Researcher: This site on a Tenacibaculum toxin mixes greasy and aromatic side chains with acids and amides, spread over helices and a strand. A nanobody has to cover the nonpolar patches without stranding the polar groups beside them.

The target sequence: MSKLNYQLRKEAQFDLEDIFDYSQDNFGLDIAIKYLNELENTFFNLCEYPHIGKDRSEIKFVVYSFVHKEHLILNKITETKIDILRVLHQSRDLPRFIKYL

The starting nanobody: QVQLQESGGGLVQAGGSLRLSCTASGRAFVLYTMGWFRQAPGKDREFVAAISGSGSLTDNAGSVKGRFTISRDNAKNTVYLQMNSLKPEDTAVYYCAAKFMSSDLRDYDYYYWGQGTQVTVSS

Here is the predicted structure of the unmutated complex.
């Protein structure tokens, strides 16, 4: 069985660094690392089951979203990869961010 | 944000050994995938080796497999490249690179780079 790998775009890497910093500052190092590991497990789940995310084609073609706790993962699916575009706090204006991807 | 500084380059005779070090500054070193790349004059930068944040996954380019070993010491925020059985073809500037949480060690989505350290292997 062929598995996809995930790839983080530059903006998604910065999003995750910001999430880590916020979580460490508010909840401590152990919780911050645990949360980032949970997000990575979610990325692996998307690799295993690429279509469990919500199809957002009503806003922009070929973009999917998936929620993990307080964050929304935006991704694309290619032949070989799950391309993680952004990891945004759920309160963000989603149509705005998707429009400019 | 992470800043990277390589050390340990130099001149060595063919068949010799050299160990490169790269010290990282910044938060959460354990969450960064670390890689080594090299660039010989007039050639494209190429992947050499990478290691996951925990150290549980490593990958090496075929040209260095069995000769180079990547390792890391998360307590010292340092990644190493042990280079054995060096050949003149290994002569290059070696760069340390980092990216945040990635399952594909070979993707060129590394966004943090060191200044590089010269390795010269004489015949």
């Amino acid at each position: 069985m062929s598995k996809l790998n995930y790839q983080l775009r530059k903006e998604a890497q910065f999003d995750l660094e910001d999430i880590f910093d916020y979580s460490q500052d508010n909840f401590g190092l152990d919780i911050a690392i645990k949360y980032l590991n949970e997000l990575e497990n979610t990325f692996f789940n998307l690799c295993e089951y690429p279509h469990i995310g919500k199809d957002r084609s009503e806003i922009k073609f070929v973009v999917y979203s998936f929620v993990h706790k307080e964050h929304l993962i935006l991704n694309k699916i290619t032949e070989t990869k799950i391309d993680i575009l952004r990891v945004l706090h759920q309160s963000r204006d989603l149509p705005r961010f998707i429009k400019y991807l | 944000q992470v800043q990277l500084q390589e050390s340990g380059g130099g001149l060595v005779q063919a068949g010799g050994s050299l160990r490169l070090s790269c010290t990282a500054s910044g938060r959460a070193f354990v969450l960064y995938t670390m890689g080594w790349f090299r660039q010989a004059p007039g050639k494209d930068r190429e992947f050499v080796a990478a290691i996951s944040g925990s150290g549980s996954l490593t990958d090496n380019a075929g040209s260095v497999k069995g000769r180079f070993t990547i390792s890391r010491d998360n307590a010292k925020n340092t990644v190493y490249l042990q280079m054995n059985s060096l050949k003149p073809e290994d002569t290059a500037v070696y760069y340390c690179a980092a990216k945040f949480m990635s399952s594909d060690l070979r993707d060129y989505d590394y966004y943090y780079w060191g200044q590089g350290t010269q390795v010269t292997v004489s015949s």

Modeller: Every structure here, and every gain, loss or tie, is a computational estimate with no measurement behind it. Numbering runs sequentially along each chain, without an antibody scheme. Each variant is compared with the parent sequence, the best design up to that point.

Researcher: What does Y32V do in the binder's CDR1?

Modeller: The predicted effect is negative. Tyr32 hydrogen-bonds to the target's Glu17, which a short, nonpolar valine cannot do. That loss may matter, but the variant has no reliable docked structure to inspect.

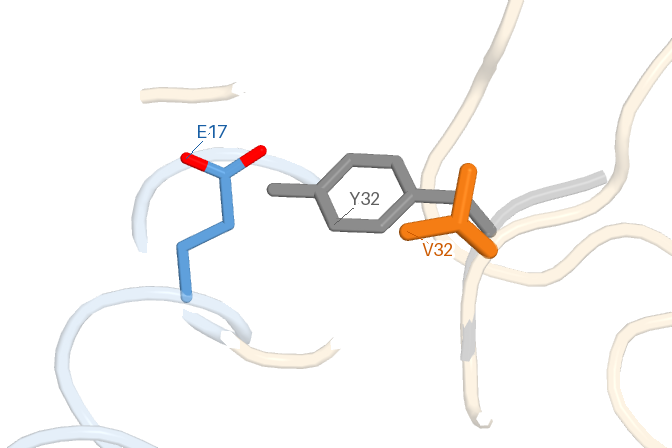
Y32V near Glu17, with the old side chain gray, the new one orange and target residues blue. Only one of the repeated predictions is pictured each time, with dashes for its possible hydrogen bonds; the description keeps to bonds found in a majority of the models.

Researcher: And D104S, in CDR3?

Modeller: It is predicted to be tolerated, leaving the parent sequence in place. Asp104 only grazes the target's Asn5, Tyr6 and Lys81, and serine is just as peripheral, beside Tyr6 and Gln7. The charge seems to contribute little here.

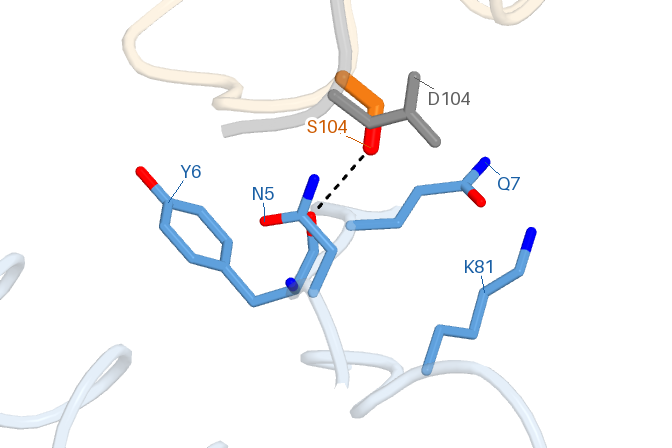
D104S beside the target's Asn5, Tyr6, Gln7 and Lys81.

Researcher: How about A28Q and L31E in CDR1, with S103T in CDR3?

Modeller: That variant ranks lower. Ala28 rests against the target's Phe20, whereas glutamine merely brushes Leu29. Glu31 keeps leucine's contacts with the target's Phe20 and Leu36, but brings a charge to a nonpolar patch. Ser103 hydrogen-bonds to the target's Tyr6 backbone and lies against Tyr6 and Phe44, and threonine gives all that up. Any of these could be costly.

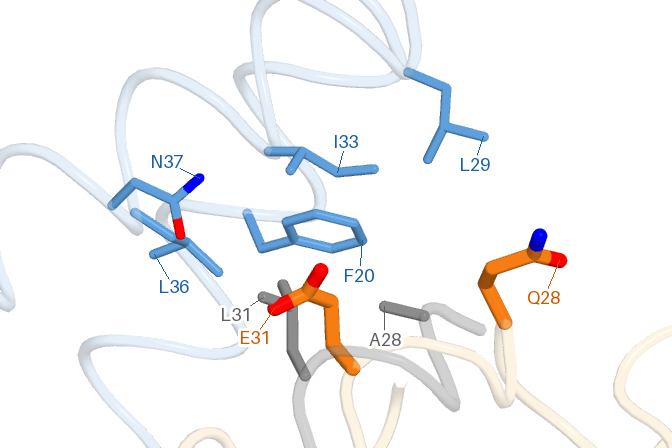
L31E and A28Q around the target's Phe20, Leu29 and Leu36.

Researcher: What happens with R27P in CDR1, plus K99F and D104N in CDR3?

Modeller: The combination is disfavored by the calculation, which cannot settle on a docking arrangement. Arg27 forms salt bridges with the target's Asp21 and Asp25 and a hydrogen bond to Gln24. Proline cannot replace these and also restricts the backbone. Lys99 and Asp104 hardly reach the target, but the cause remains unresolved.

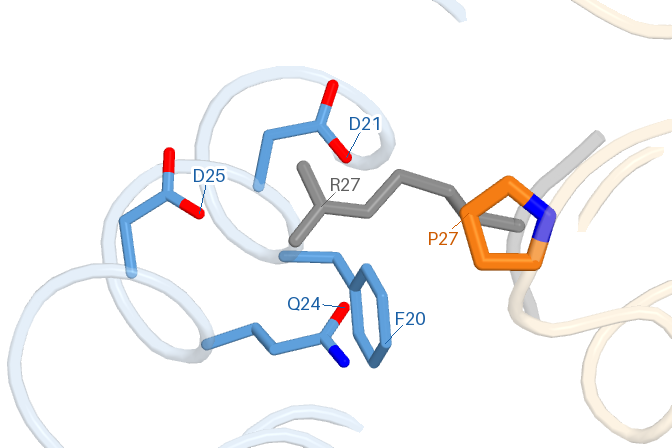
R27P laid onto the earlier design's pose, near the target's Asp21, Gln24 and Asp25.

Researcher: Suppose the substitutions are R27T and CDR3's D107Q.

Modeller: The predicted effect is neutral, so neither carries forward. Thr27 loses the salt bridges and only skims the target's Phe20 and Gln24. Gln107 trades aspartate's salt bridge with the target's Lys81 for a hydrogen bond, and also bonds to the Tyr6 backbone and touches Gln7. Either the salt bridges count for little or the new contacts offset them.

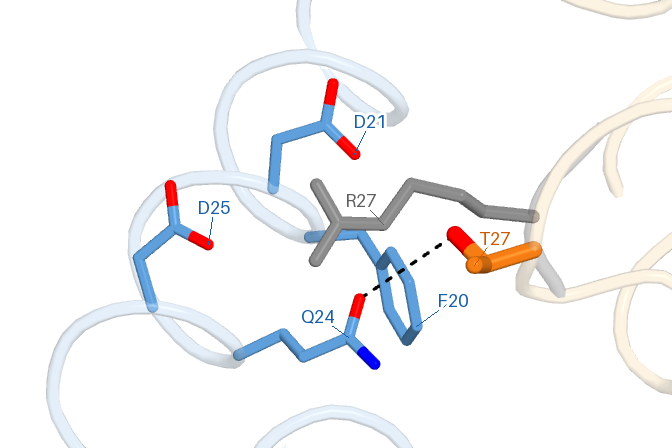
R27T near the target's Phe20, Asp21, Gln24 and Asp25.

Researcher: What about D109Y in CDR3?

Modeller: It ranks about level, and the parent sequence stays. The binder's backbone hydrogen bond to the target's Gln13 survives, as it needs no particular side chain. The ring adds contact with the target's Gln7, with no evident benefit.

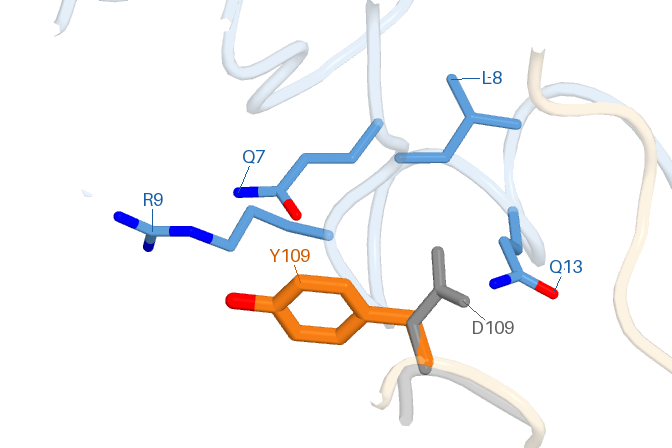
D109Y beside the target's Gln7, Leu8 and Gln13.

Researcher: And M101T, S103W and D109F, all in CDR3?

Modeller: Together they are predicted to be severely damaging, and no dependable complex emerges. Met101 reaches the target's Leu16, Leu36 and Glu40, which the shorter threonine may not manage. Tryptophan replaces Ser103's hydroxyl with a bulky ring beside the target's Tyr6. Both are plausible causes, though Phe109 cannot be cleared.

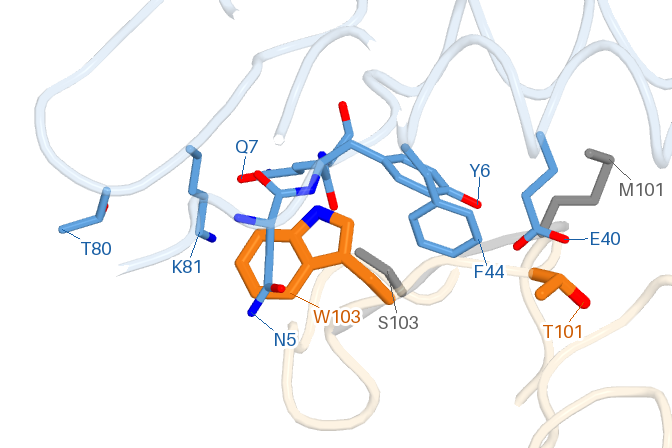
S103W and M101T laid onto the earlier design's pose, near the target's Tyr6, Glu40 and Phe44.

Researcher: How do F100L and D104G fare in that loop?

Modeller: The pair is favored by the calculation and becomes the parent sequence. Leu100 keeps the backbone hydrogen bond to the target's Gln13 and contact with Gln13 and Leu16, but loses phenylalanine's reach to Glu17 and Leu36. Gly104 just brushes the target's Asn5, while the binder's Met101 gains contact with Tyr6. The loop may settle more easily, though neither substitution can be credited alone.

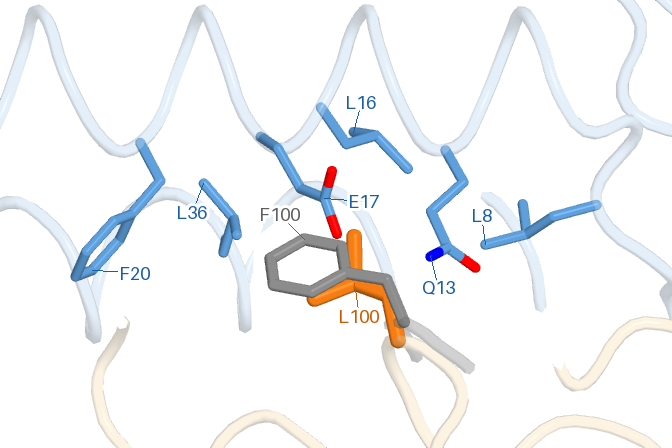
F100L among the target's Gln13, Leu16, Glu17 and Leu36.

Researcher: From there, what about A28V in CDR1, with S102F and Y112F in CDR3?

Modeller: That variant is far inferior by the score. Val28 extends from the target's Phe20 to Glu17 and Asp21. Phe102 touches the target's Leu8, Leu16, Leu36 and Glu40, but forfeits serine's hydrogen bonds to Glu40. Phe112 lacks the hydroxyl that bonded to the target's Glu17. The binder repositions, and its Met101 loses contact with Tyr6 while Ser103 loses its bond there. The added nonpolar contact apparently cannot compensate.

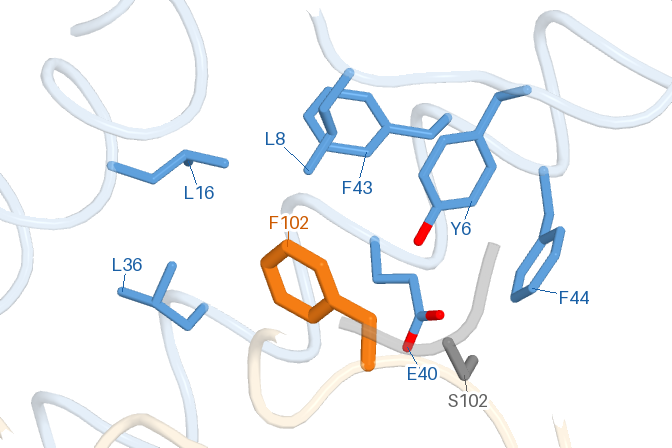
S102F among the target's Leu8, Leu16, Leu36 and Glu40.

Researcher: What does D109Y do in the present parent sequence?

Modeller: This time it ranks lower. Asp109 now lies against the target's Gln7 and hydrogen-bonds to the Leu8 backbone, whereas tyrosine makes no consistent contact. The same substitution probably costs more because the aspartate has acquired a role.

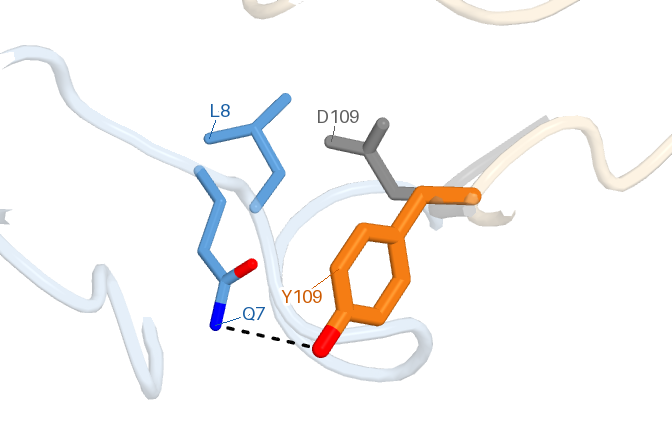
D109Y beside the target's Gln7 and Leu8.

Researcher: Take S52V in CDR2, together with L100Y and G104D.

Modeller: The predicted effect is positive, and this becomes the parent sequence. Ser52 has no lasting contact, but valine fits against the target's Glu40 and Phe44, offering a compact nonpolar surface to the aromatic ring. Tyr100 still touches the target's Gln13, without leucine's backbone bond or Leu16 contact. The restored Asp104 rests against the target's Asn5. Valine is an appealing explanation, but its share is not isolated.

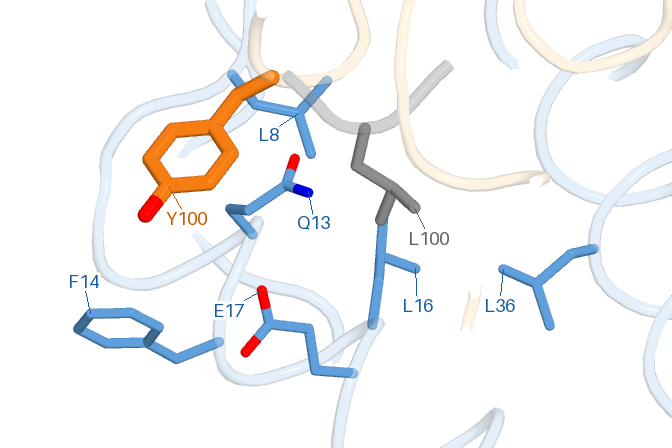
L100Y near the target's Gln13 and Leu16.

Researcher: And S54I, also in CDR2?

Modeller: It is disfavored by the calculation. Ser54 touches the target's Asn37 and hydrogen-bonds to Glu40 through both backbone and hydroxyl. Isoleucine keeps the backbone bond and spreads onto the target's Asn41 and Phe44. The hydroxyl's bond to the carboxylate seems worth more than that extra coverage.

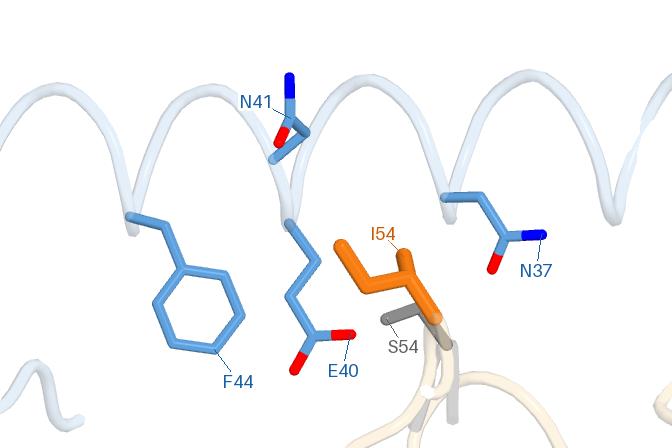
S54I against the target's Asn37, Glu40, Asn41 and Phe44.

Researcher: What comes of V52H with S103K?

Modeller: The variant ranks far lower, and its placement on the target is uncertain. In the parent sequence, Ser103 hydrogen-bonds to the target's Asn5 and the Tyr6 backbone, and it and Val52 both touch Phe44. A long, charged lysine and a polar ring may each fit poorly there.

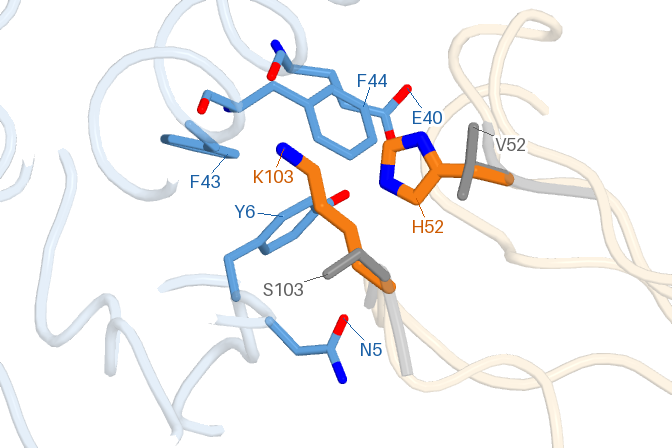
S103K and V52H laid onto the earlier design's pose, near the target's Asn5, Tyr6, Glu40 and Phe44.

Researcher: Back in CDR1, what about L31T?

Modeller: It is predicted to be advantageous and joins the parent sequence. Leucine touches the target's Leu16, Glu17 and Leu36. Threonine keeps contact with both leucines and adds backbone and side-chain hydrogen bonds to Gln13. The binder's Ala28 and Tyr32 now meet Glu17, Tyr32 with a hydrogen bond. Having both a methyl and a hydroxyl appears to suit this border between nonpolar and polar surface.

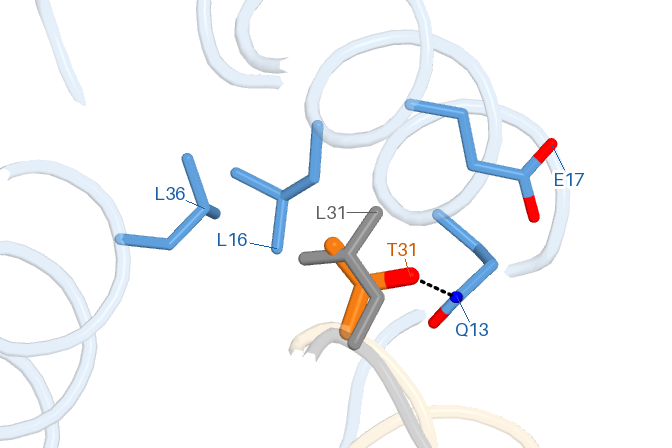
L31T among the target's Gln13, Leu16, Glu17 and Leu36.

Researcher: How does T31I with S54V compare?

Modeller: It is inferior by the score. Ile31 touches the target's Leu16, Glu17 and Leu36 but drops the bonds to Gln13. Val54 touches the target's Leu36, Asn37 and Glu40 without bonding to Glu40, and the binder's Gly53 loses its backbone bond to that acid too. This agrees with the single substitutions at both positions, where a hydroxyl is preferred.

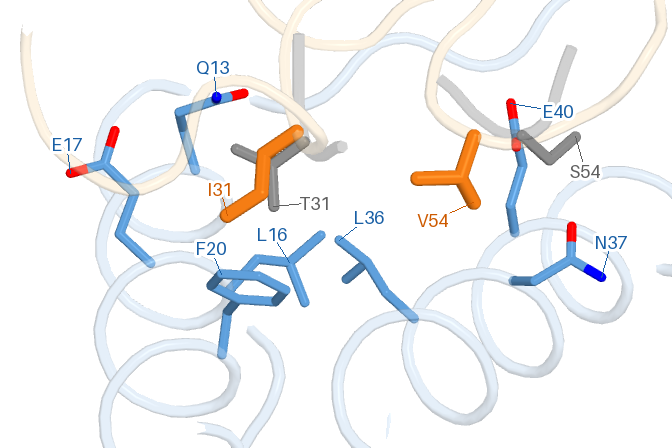
T31I and S54V near the target's Gln13, Leu36, Asn37 and Glu40.

Researcher: What about V30M in CDR1 and L57Y in CDR2?

Modeller: They are predicted to be tolerated, without displacing the parent sequence. Met30 keeps valine's contacts with the target's Phe20 and Leu36 and adds Ile33. Tyr57 lies against the target's Phe44, as leucine does. These positions seem to have room for larger side chains but little need of them.

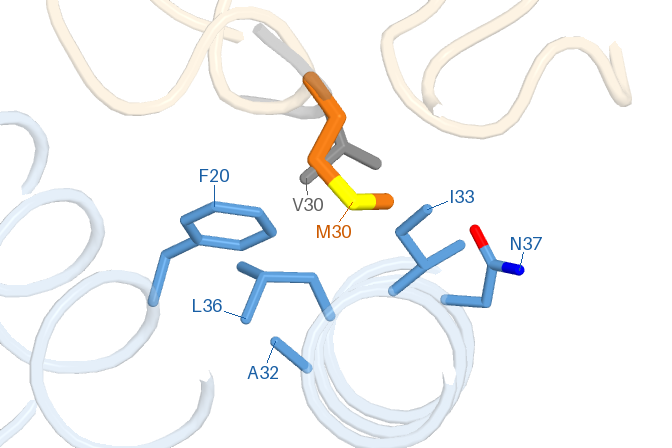
V30M near the target's Phe20, Ile33 and Leu36.

Researcher: And V52H on its own?

Modeller: The predicted effect is strongly negative. Histidine hydrogen-bonds to the target's Glu40 but loses valine's close fit against Glu40 and Phe44. The binder moves, and its Val30 leaves the target's Phe20 and Leu36 for Ile33. A new hydrogen bond seems poor compensation when the larger ring unsettles contacts as far away as CDR1.

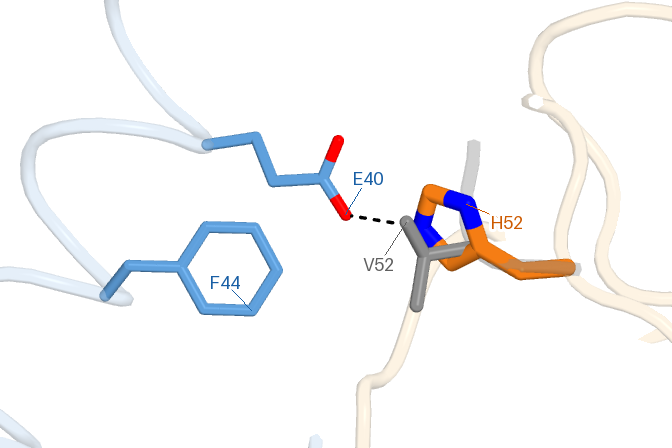
V52H beside the target's Glu40 and Phe44.

Researcher: What is the effect of S54Y with S103T?

Modeller: The pair is heavily disfavored by the calculation. Thr103 preserves serine's hydrogen bonds to the target's Asn5 and Tyr6 and its contact with Phe44. Tyr54 touches the target's Ile33 and Asn37 but abandons the bonds to Glu40, and the binder's Val52 comes away from Glu40 and Phe44. That points toward position 54, although threonine may contribute.

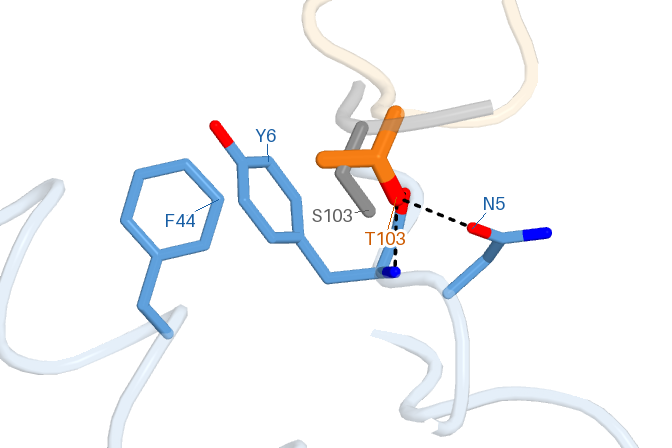
S103T beside the target's Asn5, Tyr6 and Phe44.

Researcher: Which design comes out best overall?

Modeller: The one carrying L31T, S52V and F100Y, with Asp104 back as it began. It ranks far higher than the start and its predicted interface is confident, though real binding remains unknown.

Its sequence: QVQLQESGGGLVQAGGSLRLSCTASGRAFVTYTMGWFRQAPGKDREFVAAIVGSGSLTDNAGSVKGRFTISRDNAKNTVYLQMNSLKPEDTAVYYCAAKYMSSDLRDYDYYYWGQGTQVTVSS

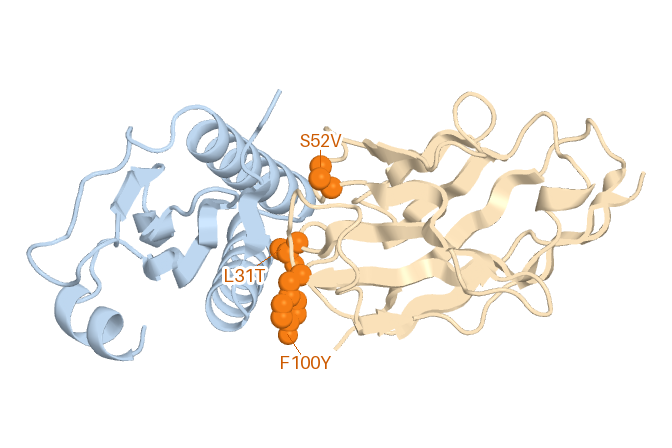
The whole final complex, with the target pale blue, the binder pale orange and side chains that differ from the start as orange spheres.

Researcher: So what does this target want from a binder?

Modeller: The predictions favor compact side chains with well-placed hydroxyls. In CDR1, Thr31 bonds to the target's Gln13 while touching Leu16 and Leu36, Tyr32 bonds to Glu17, and nonpolar Ala28 and Val30 cover Phe20. In CDR2, Val52 and Leu57 meet the target's Phe44, while Ser54 and the Gly53 backbone bond to Glu40. In CDR3, Tyr100 lies against the target's Lys10 and Gln13, and Met101, Ser102 and Ser103 hydrogen-bond along the strand from Asn5 to Leu8, much of it through backbone groups.

Binder positions 30, 57 and 104 appear more forgiving. The predictions argue against histidine at 52 and against trading the hydroxyl-bearing residues at 31, 32 or 54 for purely nonpolar ones. Bulky residues at 102 or 103 also look risky, although that evidence comes only from combined substitutions. Extra contact is generally not favored when it costs a hydrogen bond to the target's Gln13, Glu17 or Glu40 and leaves a greasy side chain in its place.